Client: The target is the PNT domain of bovine transcription factor ETV6: ALRMEEDSIRLPAHLRLQPMFWSRDDVAQWLKWAENEFSLRPIDSNTFEMNGKALLLLTKEDFRYRSPHSGDVLYELLQHILKQR

The starting nanobody is: EVQLVESGGGLVQPGRSLTLSCAASGFTVSDLIMGWYRQAPGKQRELVAAIDGSGSWYADSVKGRFTISRDNAKNSIYLQMNSLRPEDTALYYCAAVDLDRNGKIYWGQGTQVTVSS

Consultant: All structures and binding outcomes here are computed predictions, not measurements.

Client: What is your verdict on V29I+S54E in the binder? V29 has no steady contact, and S54 hydrogen-bonds to target K53.

Consultant: Probably unfavourable; predicted binding seems to fall. E54 rests against target F21 instead, and I29 makes no contact. Another acid near binder D52 may be unwelcome. The starting design remains the baseline.

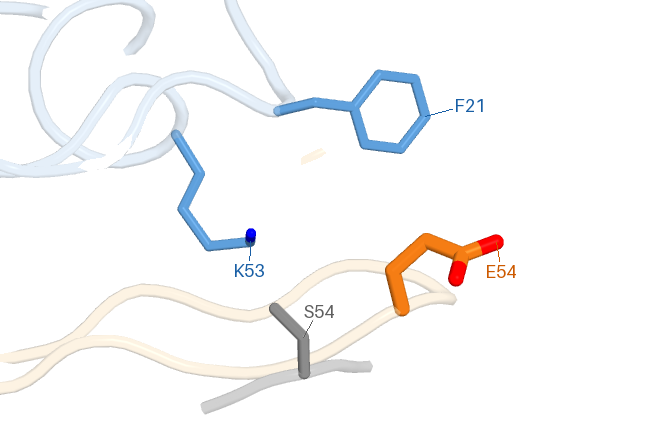
S54E with target F21 and K53, showing the old side chain gray, the new one orange and target residues blue. The close-ups each come from a single predicted structure, whose polar contacts are dashed; the text follows the consensus of the predictions, so the two can differ.

Client: Say we introduce V97A+N102D. V97 sits against target L57, while N102 has no steady partner. Gain, loss or no change?

Consultant: A predicted gain, making this the baseline. A97 grazes target L56 and L57, and D102 grazes target Q79 and K83. The acid may complement that lysine, though either substitution could contribute.

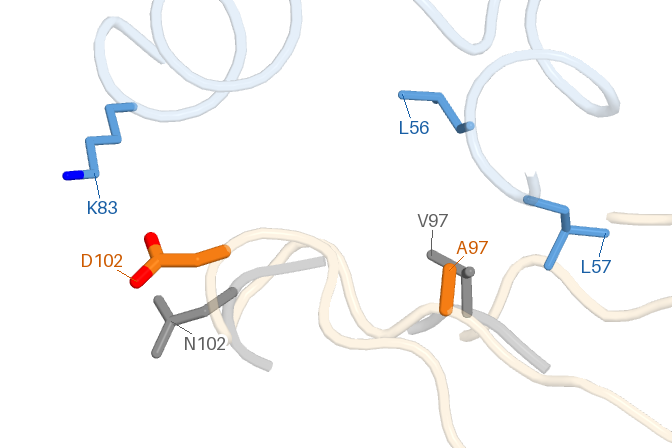
V97A+N102D with target L56, L57 and K83.

Client: Does G53S+D102N+G103A bind better or worse? Neither glycine has a steady contact; D102 brushes target Q79 and K83.

Consultant: Worse, by prediction. N102 keeps those light contacts, A103 skims target Q79 and L82, and S53 touches nothing. Losing the charge near target K83 may be the cost.

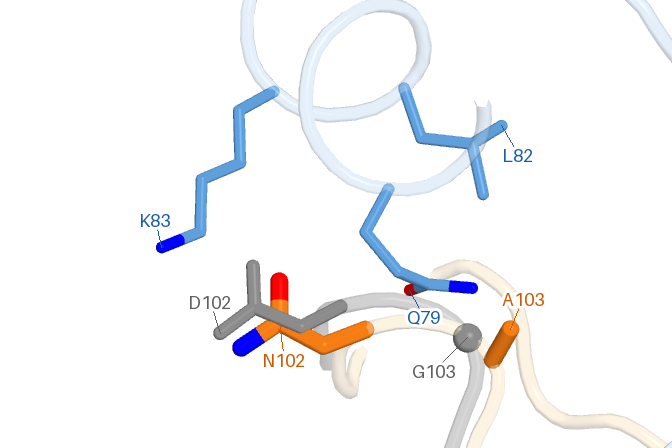
D102N+G103A with target Q79, L82 and K83.

Client: Is A50D+D102T an improvement? A50 lies against target K53, and D102 near target Q79 and K83.

Consultant: No, a large predicted step backward, with no reliable bound arrangement. Burying a charge at binder position 50 could be costly, as could removing the one at 102.

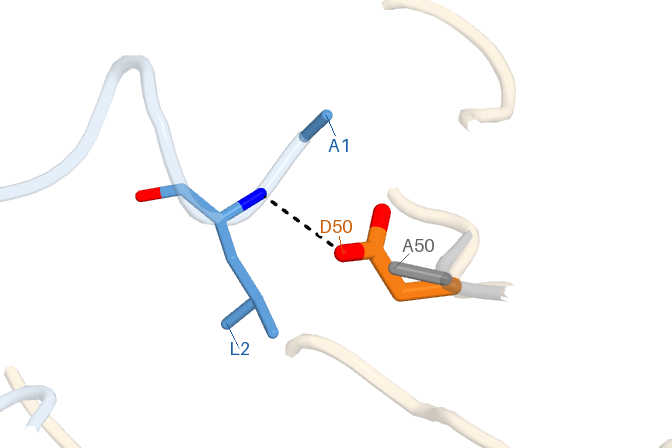
A50D with target A1 and L2, the old binder overlaid on the new pose.

Client: How do you judge G53D+G103Y, where neither glycine steadily touches the target?

Consultant: Unfavourable; modelled binding drops. D53 makes no contact, while Y103 hydrogen-bonds to target L56's backbone and presses against target L56, Q79 and L82. These added contacts don't explain the decline.

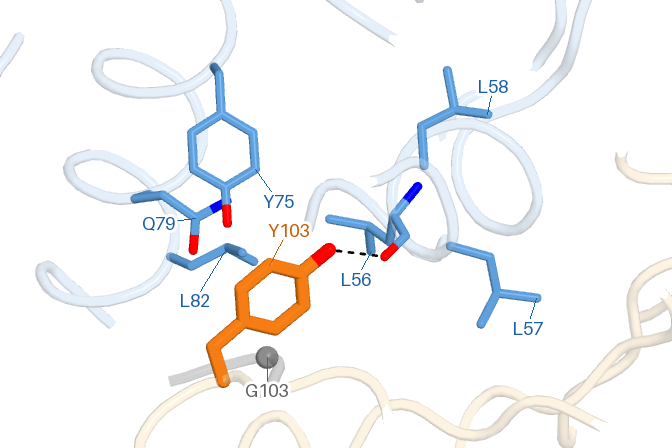
G103Y with target L56, Q79, L82 and their neighbours.

Client: Suppose those same glycines take G53S+G103A. Gain or loss?

Consultant: No real change is predicted, so the baseline stays. S53 remains free, and A103 just reaches target Y75 and Q79. The same pair fares worse with D102N, which suggests binder D102 is useful.

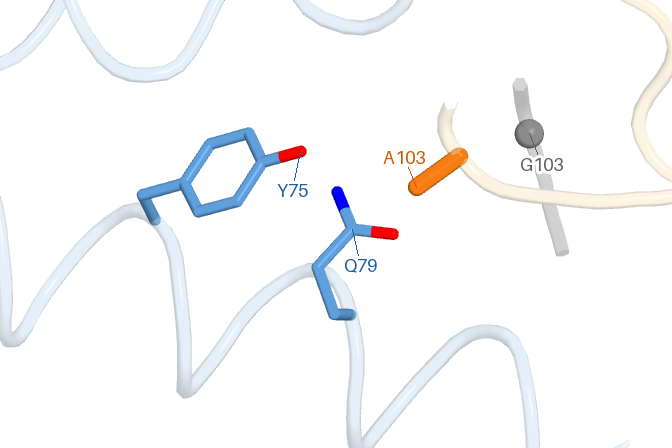
G103A with target Y75 and Q79.

Client: Is A97R+L99V+R101Y better or worse? A97 grazes target L56 and L57, L99 meets target M20, L56 and L82, and R101 has no steady partner.

Consultant: Better in the prediction, and all three are carried forward. R97 hydrogen-bonds to target Q79 and the backbone of target L56. V99 only brushes target L56 and L82, and Y101 makes no contact. Arginine's reach to polar groups beside the leucines plausibly helps, though this trial doesn't isolate it.

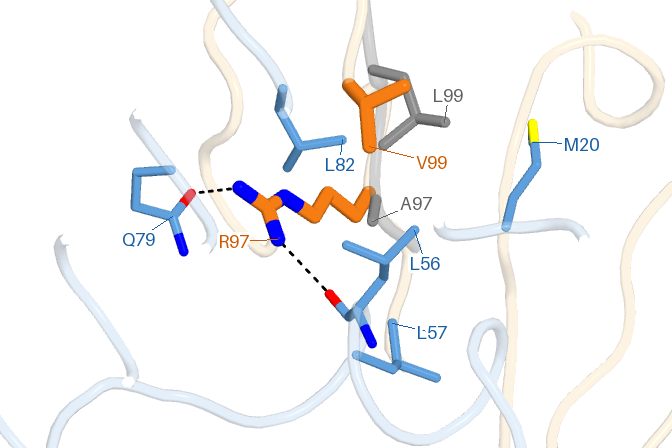
A97R+L99V with target M20, L56, L57, Q79 and L82.

Client: Does R97L+I105W improve on that? R97 bonds to target L56 and Q79, and I105 rests on target L57 and T59.

Consultant: No, predicted binding is far worse, and the binder's placement becomes uncertain. Leucine cannot make arginine's hydrogen bonds, and tryptophan may be too bulky.

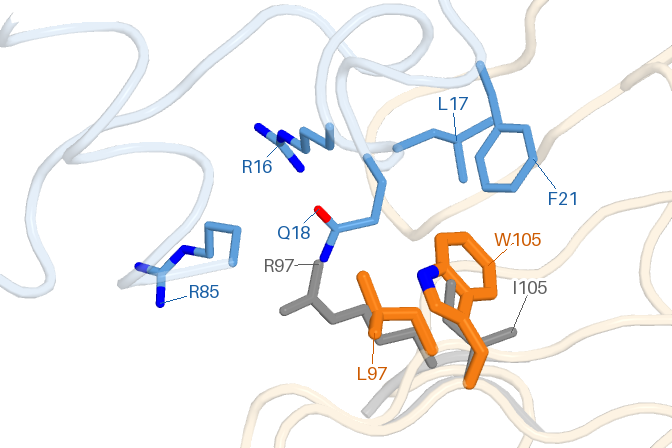
R97L+I105W with target R16, L17, Q18, F21 and R85, the old binder overlaid on the new pose.

Client: Your verdict on S54M+R97I? S54 touches target F21 and bonds to target K53; R97 bonds to target L56 and Q79.

Consultant: Unfavourable; computed binding goes down. M54 skims target F21, and I97 leans on target L57. Hydrophobic contact apparently doesn't repay the lost hydrogen bonds.

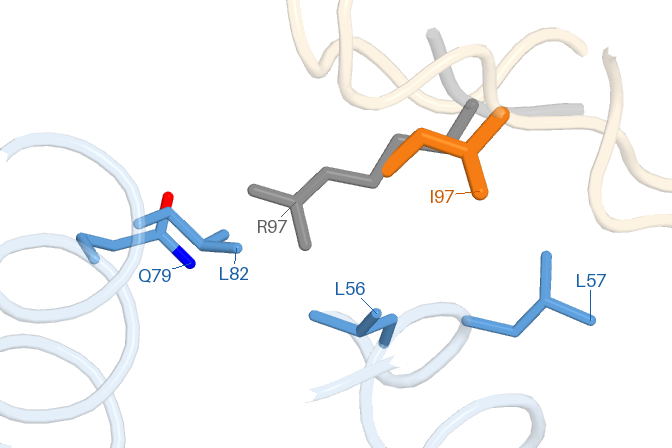
R97I with target L56, L57, Q79 and L82.

Client: Say we make R97V+G103A, replacing that same arginine and a glycine without contacts. Gain or loss?

Consultant: A predicted loss. V97 sits against target L57, and A103 grazes target Q79 and L82. G103A appears harmless alongside G53S, so losing arginine is the likelier cause.

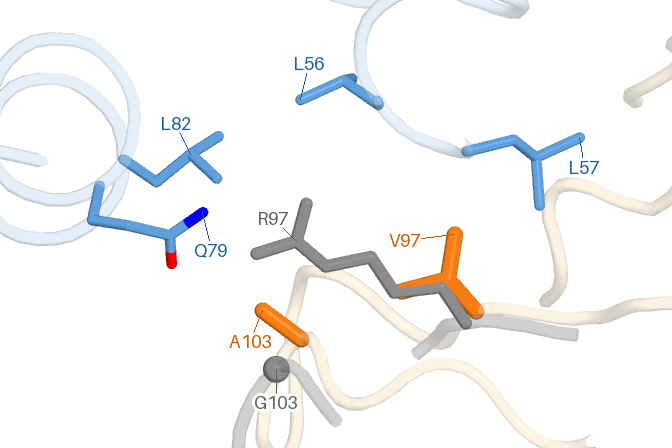
R97V+G103A with target L56, L57, Q79 and L82.

Client: Better or worse with R97V+V99L? R97 bonds to target L56 and Q79, and V99 brushes target L56 and L82.

Consultant: Far worse, as modelled. V97 meets target L57 and L99 meets target M20, but arginine's bonds are gone. The steeper fall hints that valine suits binder position 99 better in this setting.

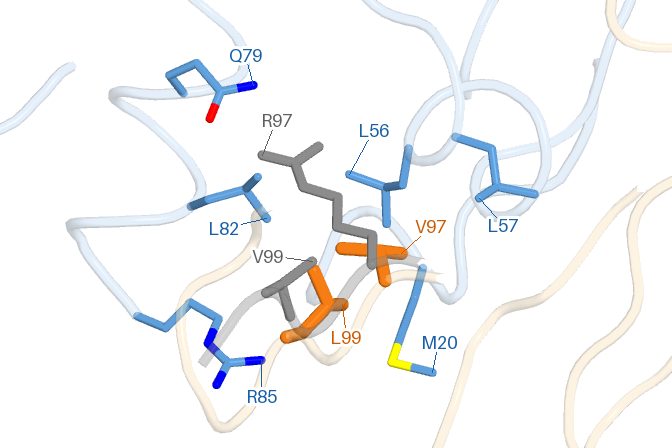
R97V+V99L with target M20, L56, L57 and Q79.

Client: Is V29I+D31T+S54G an improvement? Only S54 has steady contacts, with target F21 and K53.

Consultant: No, it's predicted to be on par and isn't kept. I29 and T31 touch nothing, and G54 scarcely reaches target K53. The serine's hydrogen bond looks dispensable.

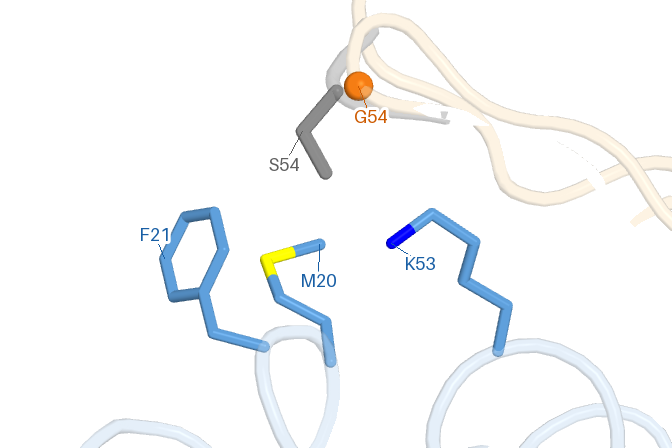
S54G with target M20, F21 and K53.

Client: How do you rate V29I+G53S+G103P? None of the old residues steadily contacts the target.

Consultant: Neutral; predicted binding is flat and the baseline stands. Only P103 reaches the target, lightly, at Y75 and Q79. These positions seem peripheral enough to accept modest changes.

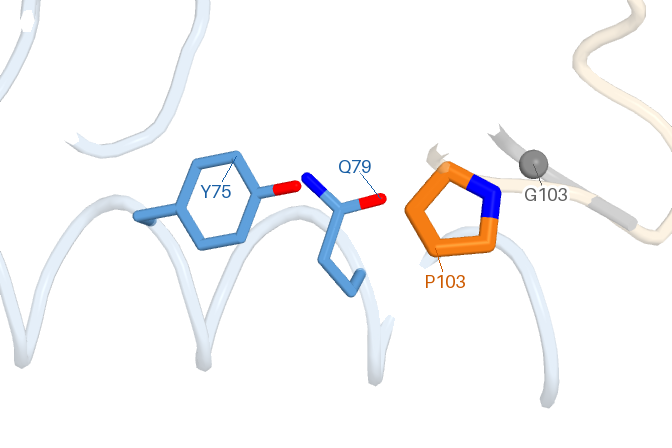
G103P with target Y75 and Q79.

Client: Suppose we introduce D52Q+G55D. D52 forms a salt bridge with target K53, which G55 grazes. Gain or loss?

Consultant: No real change in computed binding, so neither is kept. Q52 lies against target M20 and K53, while D55 takes over the salt bridge. The lysine can apparently be paired from either position.

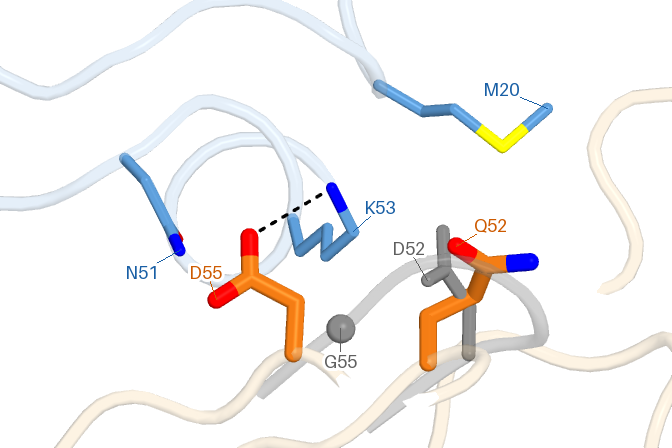
D52Q+G55D with target M20, N51 and K53.

Client: Does D31T+S54G+Y58L leave binding better or worse? S54 contacts target F21 and K53; D31 and Y58 have no steady partners.

Consultant: Better, by prediction, and it becomes the baseline. G54 brushes target K53, while T31 and L58 touch nothing. The neutral V29I+D31T+S54G trial points toward Y58L, though the contacts don't explain why. It might act through its neighbour, binder W57.

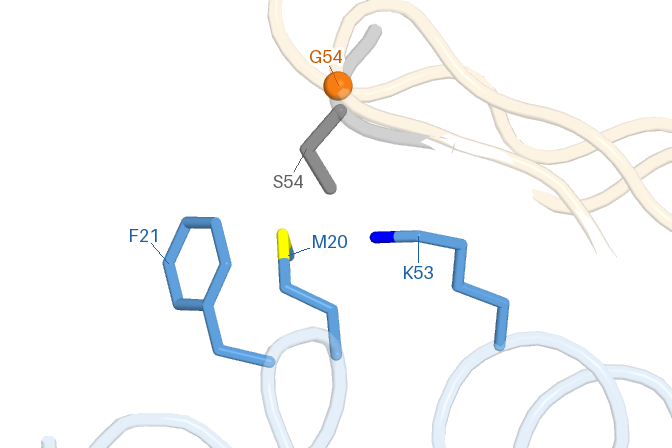
S54G with target M20, F21 and K53.

Client: Is M34W+W57M+A96M an improvement? M34 and A96 graze target L57, and W57 covers target M50, N51 and A54.

Consultant: No, it's a large predicted setback, with no dependable docking. Removing the broad aromatic ring may weaken the interface, and the two larger residues may crowd the nanobody's fold.

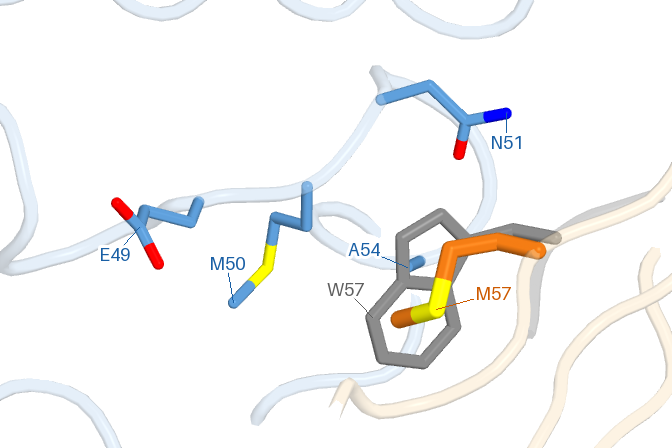
W57M with target E49, M50, N51 and A54.

Client: What verdict for D52A+S56D+R97F? D52 pairs with target K53, S56 has a backbone hydrogen bond with target N51, and R97 bonds to target L56 and Q79.

Consultant: Strongly unfavourable; predicted binding plunges, and no trustworthy complex emerges. Removing the salt bridge and arginine's bonds together is a likely cause, though the substitutions can't be separated.

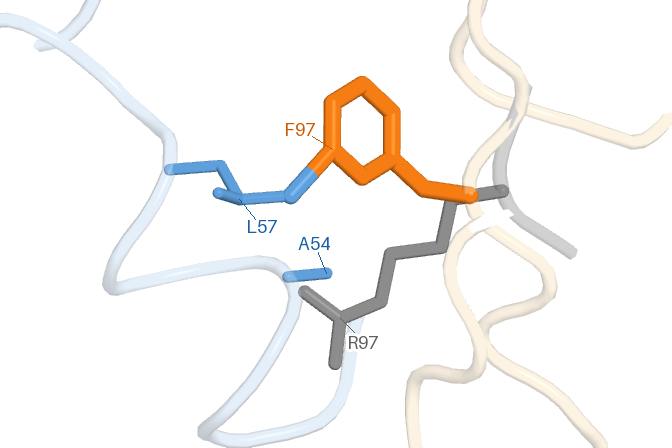
R97F with target A54 and L57, the old binder overlaid on the new pose.

Client: Which design is best overall?

Consultant: The one carrying D31T+S54G+Y58L+V97R+L99V+R101Y+N102D, predicted to bind far better than the start: EVQLVESGGGLVQPGRSLTLSCAASGFTVSTLIMGWYRQAPGKQRELVAAIDGGGSWLADSVKGRFTISRDNAKNSIYLQMNSLRPEDTALYYCAARDVDYDGKIYWGQGTQVTVSS

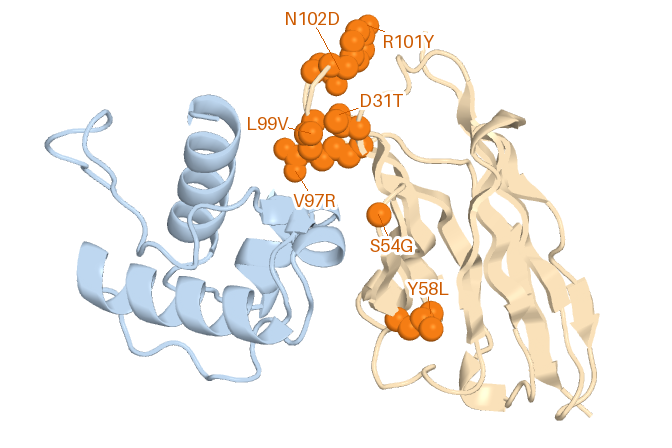
The final complex, with the target pale blue, the binder pale orange and changed side chains as orange spheres.

Client: What does this target want from a binder?

Consultant: The predictions favour hydrophobic cover for target A54, L56, L57 and L58, supplied by binder I33, L47, A50, W57 and I105. The framework also contributes: binder Y37 bonds to target D62 and the L57 backbone, and binder R45 to target T59 and D62, though no trial varies either.

Around that patch, they favour arginine at binder position 97 to reach target Q79 and the L56 backbone, aspartate at 102 near target K83, and an acid at 52 or 55 for target K53. Valine at 99 and leucine at 58 may help.

They argue against hydrophobic replacements for binder R97 and, less certainly because substitutions come grouped, against charge at 50, extra bulk at 105 or losing W57. More contact alone doesn't ensure better predicted binding.